# Worked example: seventeen variants of a nanobody against a phage head-to-tail stopper

The target is a head-to-tail stopper protein from an unclassified member of the Caudoviricetes, the tailed phages; the sequence shown may be one domain of it.

Target sequence: MNVKTKTSKRSEHIEAVRDVRSFDGGTVWADTYPNGLRVTLGDLPPQWSKELSVVDGPLYVVFSYRTPIAWRTHDRIVIPPVKYSATTTRHQNIVKEAWSL

Starting nanobody sequence: QVQLVQSGGGLVQAGGSLRLSCAASVRLSSIISMGWYRQAPGKQRELVADIFRGGDTYYADSGKGRFTISRDNAKNTVYLQMNRLKPEDTAVYYCHAILRGGISGGAWGQGTQVTVSS

In silico complex, binder last:
């Protein structure tokens, strides 16, 4: 299902992340994983991939392309401080703004 | 359960071209992205190209400028056009789909051998 159109895509993505809602914004997207995310794809460094892969329980994960760039558990927020492409930096800024960081 | 059926591949001389196909058992609109990984003997599987539902694409540096990913929604098929092939492109190529709400890892195609002779 597509995210709503006709407003600023960035603003819609910020709202979705703030509200912890799944969305498909093309190369930026997010989803909920009730039992964790056991396999990570993309360019997430190994230390962060390991941290994400052992979460046992509900996750909300924001992706840039195939890379998990941020996630939220019941009690914490993780935004790995990893530099990627300029496009992924813009996606990371969406999450930082949504969660007032 | 989503099935991905690959076709194409084979043996080609350096400088040649091949087109790989990956047909999905569901509409492409229900898939977040479809991409191609490759794995050469003794190496880790690497993402080569990806196409997202909205049409945006990604290319790894190893194939940028030579490989083109595209899709045909009517046929539920994604293509990887590989031009100016080099011996280092020799690998097994796998298509992979990321599904919304899917069980971890998405769906993988069966793989196809691409061999580029000098």

Residues are numbered sequentially along each chain. All structures and all changes in binding described here were computed, and none has been confirmed by measurement.

1. The effect on affinity predicted for Y58T + S104I, relative to the incumbent (at this point the starting design), was detrimental. Y58, in CDR2, had packed against the target's Y65, while S104, in CDR3, made only slight contact with the target's R38. The model could not place either new side chain reliably. Threonine has no aromatic ring to offer Y65, which may account for some of the loss, but the two mutations were not separated. The starting design remained the incumbent.

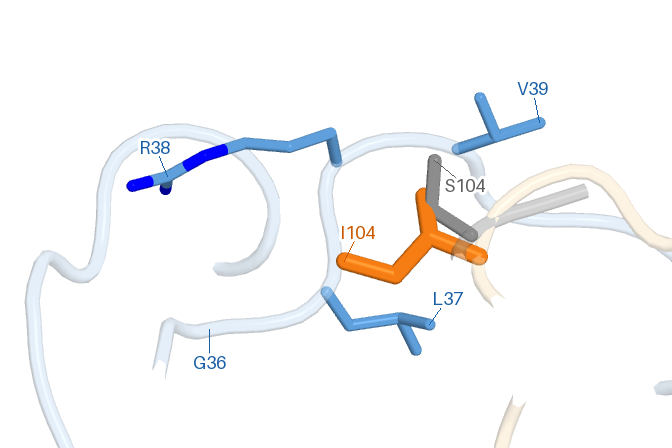
Close-up of S104I laid onto the earlier design's pose, with the old side chain gray, the new one orange, and target residues G36, L37, R38 and V39 blue. Throughout, dashed lines are the polar contacts of just the one model drawn; the description keeps to bonds found in a majority of the models.

2. By the model's reckoning, the R53D + H96S variant was a weaker binder than the incumbent. R53, in CDR2, had formed a salt bridge with the target's D24. H96, in CDR3, had hydrogen-bonded to the target's R66 through both its backbone and its side chain. No trustworthy arrangement was predicted for the replacements. R53D probably hurt by setting a negative charge near the negative D24, though the share due to H96S is unknown. The incumbent was unchanged.

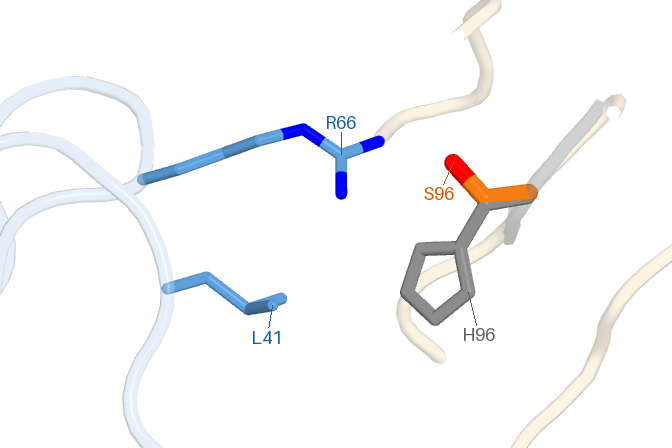
Close-up of H96S laid onto the earlier design's pose, with target residues L41 and R66.

3. The variant bearing I32M + R100A was predicted to underperform the incumbent. I32, in CDR1, had packed on the target's W29, and R100, in CDR3, had lain against the target's F23. The new contacts could not be modelled with confidence. Alanine is much shorter than arginine and so has less surface to lay against F23, a possible reason for the loss. The effect of methionine at position 32 cannot be read from this pair. The incumbent stood.

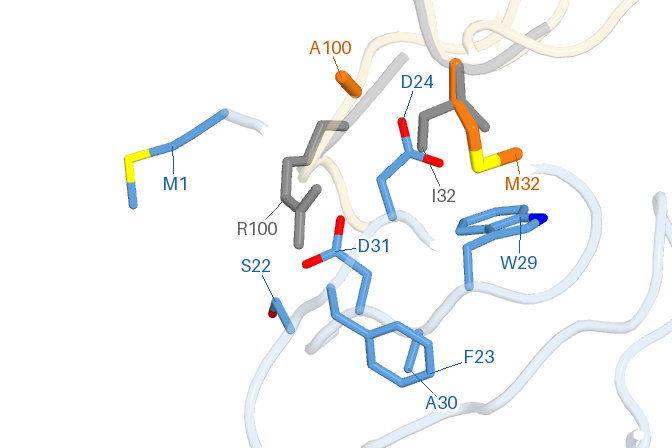
Close-up of I32M and R100A laid onto the earlier design's pose, with target residues including F23, D24, W29 and D31.

4. The prediction flagged H96Q for a possible affinity loss. This mutation, made alone, tested the CDR3 histidine that had bonded to the target's R66 through backbone and side chain. The position of Q96 was left uncertain. Glutamine is also polar and can form hydrogen bonds, so the lost contacts do not fully explain the result. It suggests only that polarity by itself may not replace histidine here. The incumbent was kept.

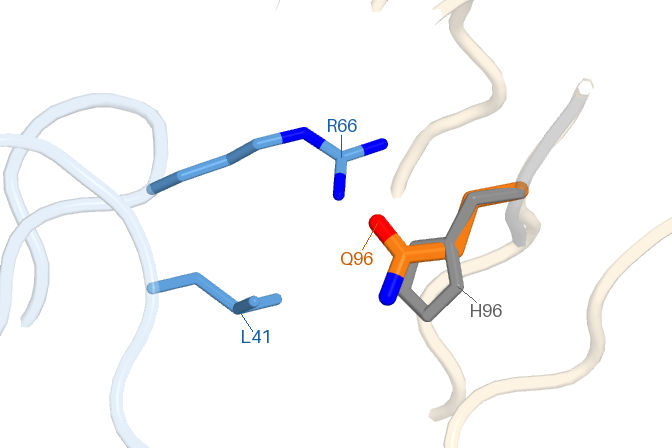
Close-up of H96Q laid onto the earlier design's pose, with target residues L41 and R66.

5. The effect on affinity predicted for F52L + Y58F was detrimental. Both residues lie in CDR2. F52 had packed across the target's G26, T27 and Y65, and Y58 had also rested on Y65. Neither replacement could be located dependably. Leucine is greasy but not aromatic, so F52L may have weakened the stacking of rings around Y65. Y58F kept its ring and lost only a hydroxyl, but its own effect was not isolated. Neither mutation was carried forward.

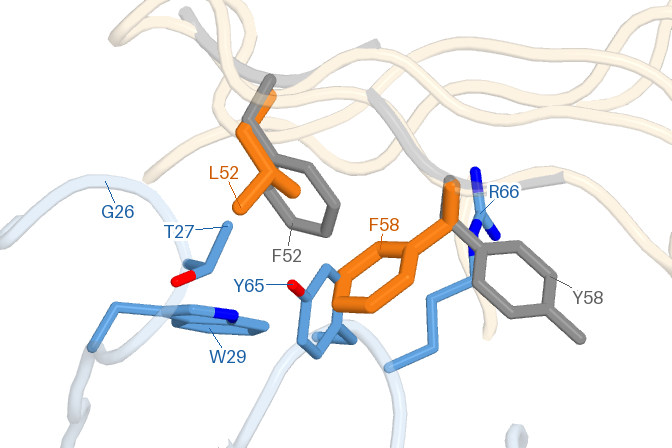
Close-up of F52L and Y58F laid onto the earlier design's pose, with target residues including G26, T27 and Y65.

6. By the model's reckoning, the M34Y + G105W variant was a weaker binder than the incumbent. M34, in CDR1, had only brushed the target's R66, and G105, in CDR3, had only brushed the target's V39. The variant's contacts were not resolved with any certainty. Both mutations brought in large aromatic side chains where contact had been slight, and crowding is a plausible cause. Which of the two mattered more cannot be told. The incumbent remained in place.

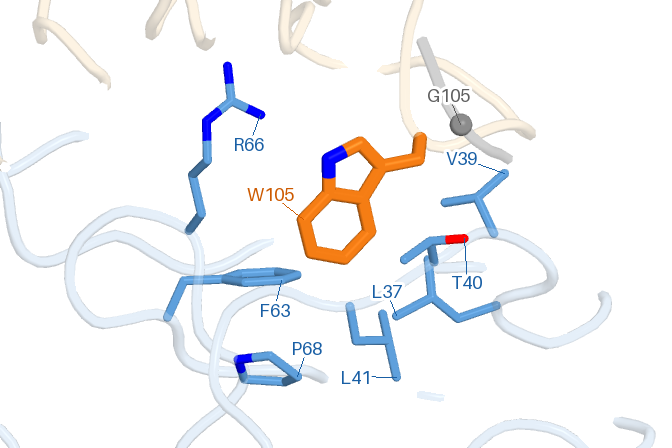
Close-up of G105W, with target residues including L37, V39, L41 and R66.

7. The variant bearing I32V + M34W was predicted to underperform the incumbent. Both positions are in CDR1: I32 packed on the target's W29, and M34 lay at the edge of the target's R66. The model offered no reliable placement for V32 or W34. Valine keeps the greasy character of isoleucine, whereas tryptophan is far bulkier than methionine, so crowding at position 34 may again have contributed. The pair leaves that unproven. The incumbent did not change.

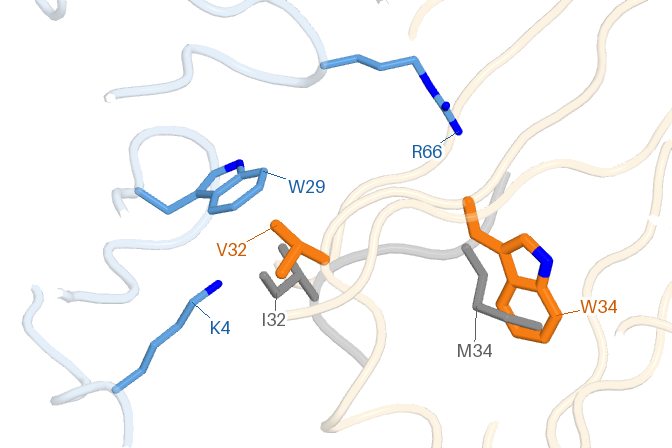
Close-up of I32V and M34W, with target residues K4, W29 and R66.

8. The prediction flagged G35S for a possible affinity loss. G35 sits in CDR1 and, having no side chain, made only slight contact with the target's R66. Where S35 would settle was not predicted confidently. Serine is small and polar, yet even this addition was unfavorable in the model. Since the mutation was made alone, the loss belongs to it, and limited room beside R66 is a reasonable inference. The incumbent retained its glycine.

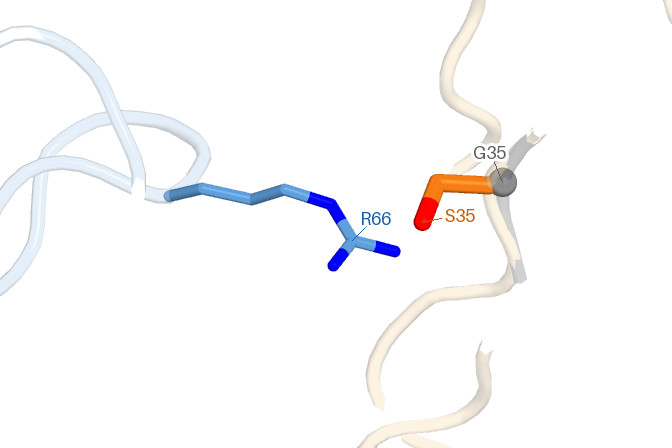
Close-up of G35S laid onto the earlier design's pose, with target residue R66.

9. The effect on affinity predicted for D50T + G102S was detrimental. D50, in CDR2, had packed on the target's R66 and formed a salt bridge with it. G102, in CDR3, had just reached the target's Y33. Neither new residue had a well-defined predicted position. Threonine carries no charge and cannot pair with the positive R66 as aspartate did, which probably explains part of the loss. G102S may have added to it. Both mutations were dropped.

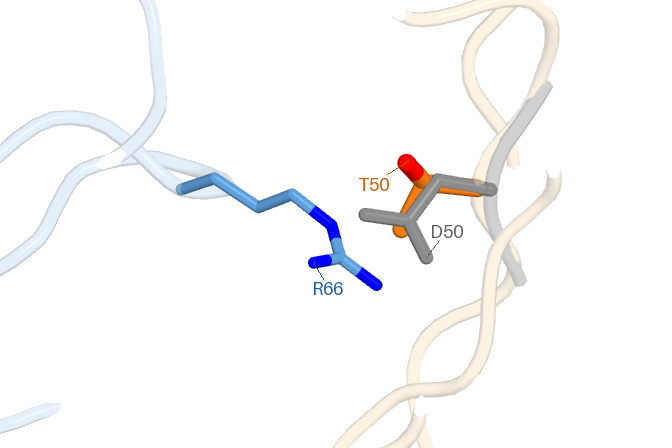
Close-up of D50T laid onto the earlier design's pose, with target residue R66.

10. By the model's reckoning, the M34V + S104Q variant was a stronger binder than the incumbent. In CDR1, V34 kept the same slight contact with the target's R66 that M34 had made. In CDR3, S104 had only grazed the target's R38, whereas the side chain of Q104 hydrogen-bonded to the backbone of the target's G36. Glutamine's longer polar side chain is the likelier source of the gain, though the mutations were not tested apart. Both were carried forward, and this variant became the incumbent.

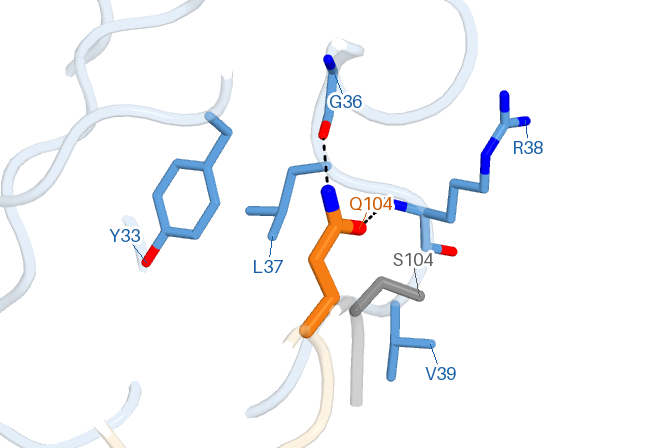
Close-up of S104Q, with target residues Y33, G36, L37, R38 and V39.

11. The variant bearing G35N was predicted to underperform the incumbent by a wide margin. The CDR1 glycine had once more made only slight contact with the target's R66, and the pose of N35 was too uncertain to interpret. Asparagine is polar, like serine, but larger, and its predicted loss was also larger. That fits the inference that there is little room for a side chain here. The mutation was made alone, so the effect is its own. The incumbent stayed.

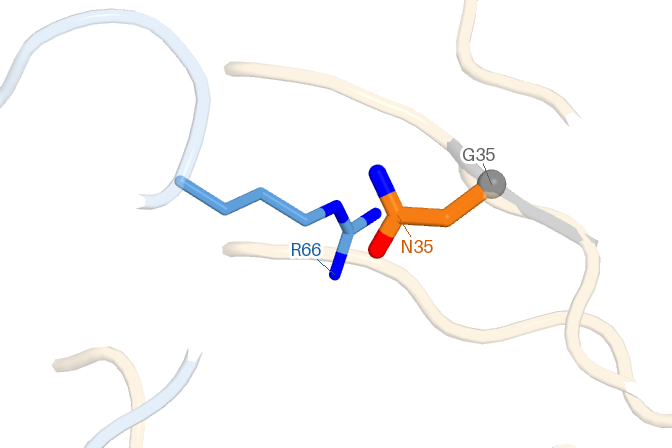
Close-up of G35N laid onto the earlier design's pose, with target residue R66.

12. The prediction flagged G35W + R53K for a possible large affinity loss. G35 had lightly touched the target's R66, and R53, in CDR2, had held its salt bridge with the target's D24. The model settled on no firm position for either replacement. Lysine keeps the positive charge that suits D24, so the bulk of tryptophan at position 35 is the more likely problem. The pairing prevents a firm assignment. The incumbent kept both original residues.

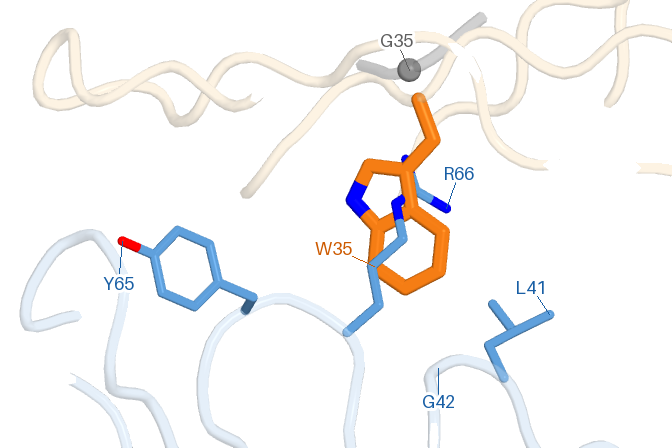
Close-up of G35W laid onto the earlier design's pose, with target residues L41, G42, Y65 and R66.

13. The effect on affinity predicted for G106W was beneficial. G106, late in CDR3, had made no steady contact with the target. W106 packed on the target's Y33, L37 and L41, and the binder's R100 gained a contact with the target's D31. A large aromatic side chain suits a patch made of one aromatic and two greasy residues, which likely explains the gain. No other mutation was present to share the credit. G106W was carried forward in the new incumbent.

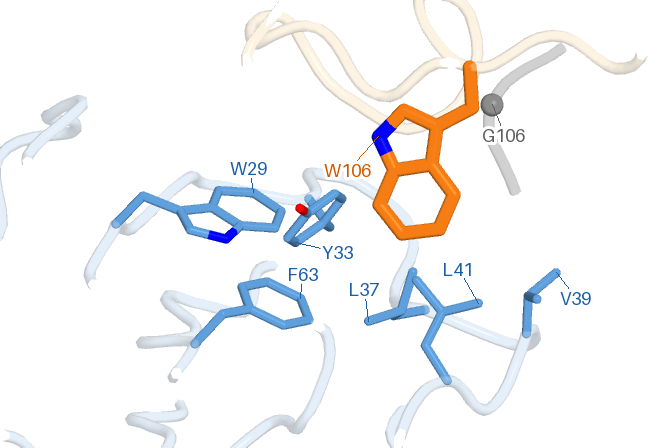
Close-up of G106W, with target residues including Y33, L37 and L41.

14. By the model's reckoning, the I32M + G102Y variant was a far weaker binder than the incumbent. In CDR1, M32 still packed on the target's W29. In CDR3, G102 lost its backbone hydrogen bond to the target's D31, and Y102 only skimmed Y33. The binder's W106 also lost its contacts with Y33, L37 and L41, while I98 gained one with L41. Tyrosine's bulk may have disturbed the loop, but I32M cannot be excluded as a contributor. Neither mutation was kept.

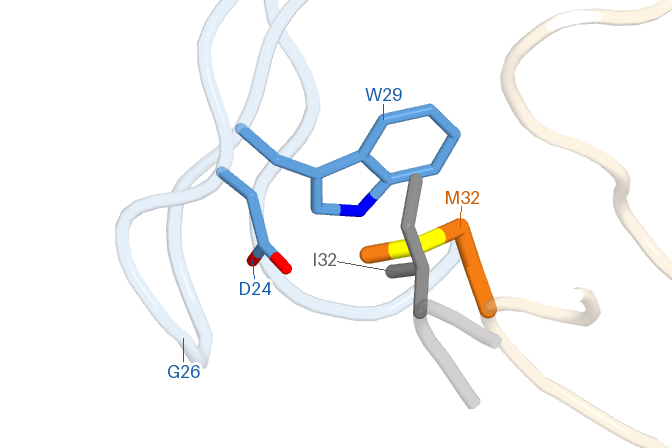
Close-up of I32M, with target residues D24, G26 and W29.

15. The variant bearing I31F + G54L was predicted to outperform the incumbent. Residue 31, in CDR1, had no steady contact with the target before or after the change. Position 54, in CDR2, went from no steady contact to packing on the target's G26. Leucine's added greasy surface offers a simple explanation for the gain. The contacts show no role for F31, but neither mutation was tested alone. Both were carried forward, making this variant the incumbent.

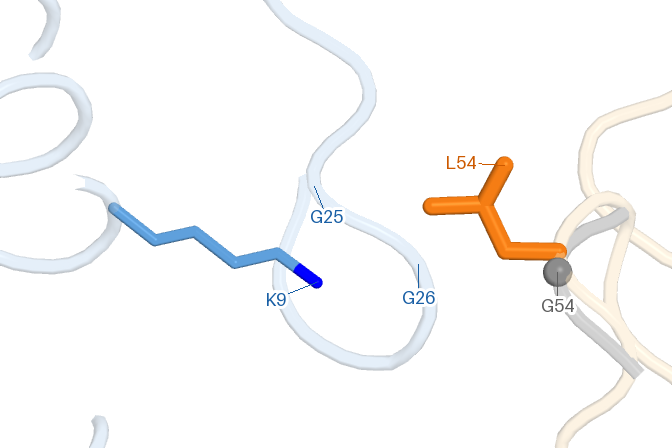
Close-up of G54L, with target residues K9, G25 and G26.

16. The prediction flagged G35Y + F52L for a possible large affinity loss. G35 had barely met the target's R66, while F52, in CDR2, had packed on the target's T27 and Y65. The modelled positions of Y35 and L52 were not dependable. Tyrosine is another large side chain in place of glycine, so crowding at position 35 is a plausible cause. Loss of the aromatic ring at position 52 may also have counted. The incumbent was unaltered.

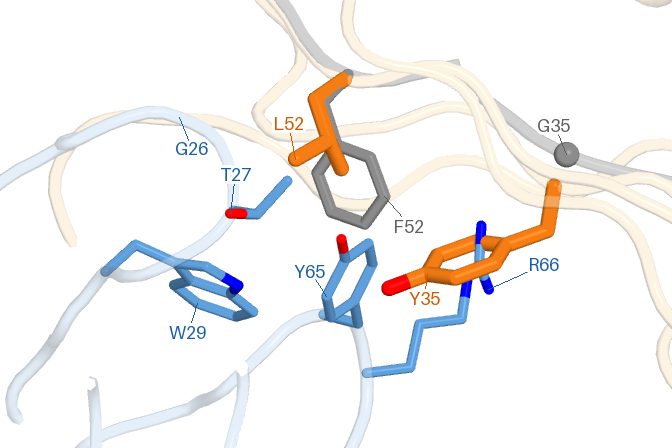
Close-up of G35Y and F52L laid onto the earlier design's pose, with target residues including T27, Y65 and R66.

17. The effect on affinity predicted for G102F was detrimental. The CDR3 glycine had made a backbone hydrogen bond to the target's D31, and F102 had no steady contact with the target at all. Phenylalanine's bulk may have kept the loop from its earlier position, and its greasy ring found no partner in the model. Because the mutation was made alone, the loss can be assigned to it. The incumbent kept G102.

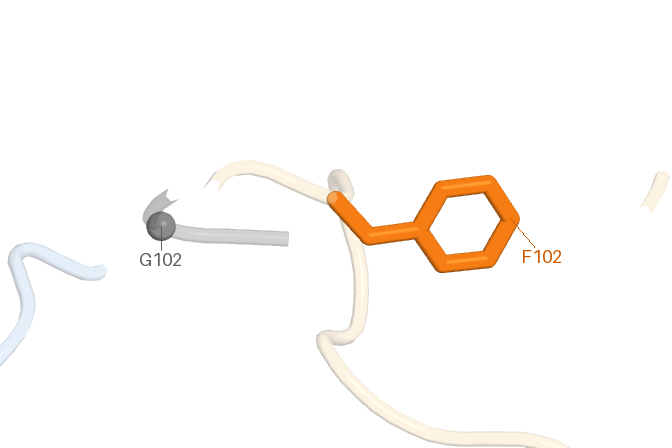
Close-up of G102F, with the old binder laid onto the new pose and no target residue close enough to be drawn.

The best design overall was therefore the variant from trial 15, which carries I31F, M34V, G54L, S104Q and G106W. It was predicted to bind far better than the starting design.

Final nanobody sequence: QVQLVQSGGGLVQAGGSLRLSCAASVRLSSFISVGWYRQAPGKQRELVADIFRLGDTYYADSGKGRFTISRDNAKNTVYLQMNRLKPEDTAVYYCHAILRGGIQGWAWGQGTQVTVSS

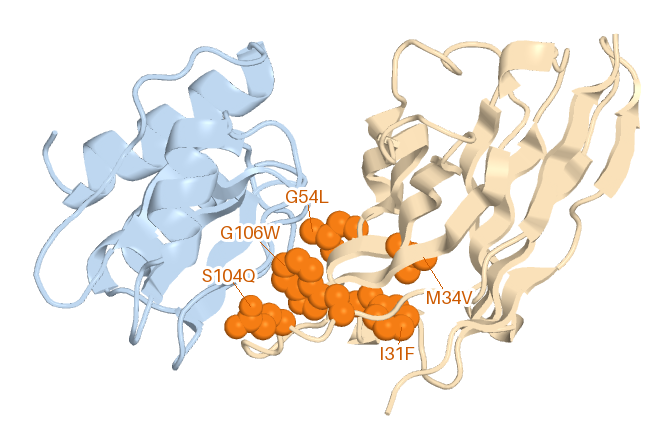
The whole final complex, with the target pale blue, the binder pale orange, and the side chains that differ from the start shown as orange spheres.

What this target wants from a binder, as far as the predictions go, is charge in two places and greasy or aromatic surface around them. The target's R66 favors an acid at binder position 50 and histidine at 96, where glutamine alone was predicted to be worse. The target's D24 favors arginine at 53. Aspartate there came with a loss; lysine was tried only beside G35W, so its own merit is unknown.

The predictions also favor aromatic residues at 52 and 58, near the target's Y65, and a greasy residue at 32, against W29. These lessons are less certain, because every change at those positions came with another. Tryptophan at 106, against Y33, L37 and L41, has the clearest support among the gains. Glutamine at 104, bonding to the backbone of G36, and leucine at 54, against G26, are promising but were each tested in a pair.

The clearest thing to avoid is a side chain at position 35. Serine and asparagine were each predicted to be harmful alone, and tryptophan and tyrosine appeared only in variants that fared far worse. Position 102 is also best left as glycine: phenylalanine alone was predicted to weaken binding, and serine and tyrosine did no better in pairs. Large aromatics at 34 look risky too, whereas valine was tolerated in an improved pair. Bulk seems to help only where the target offers a surface to receive it, as at position 106.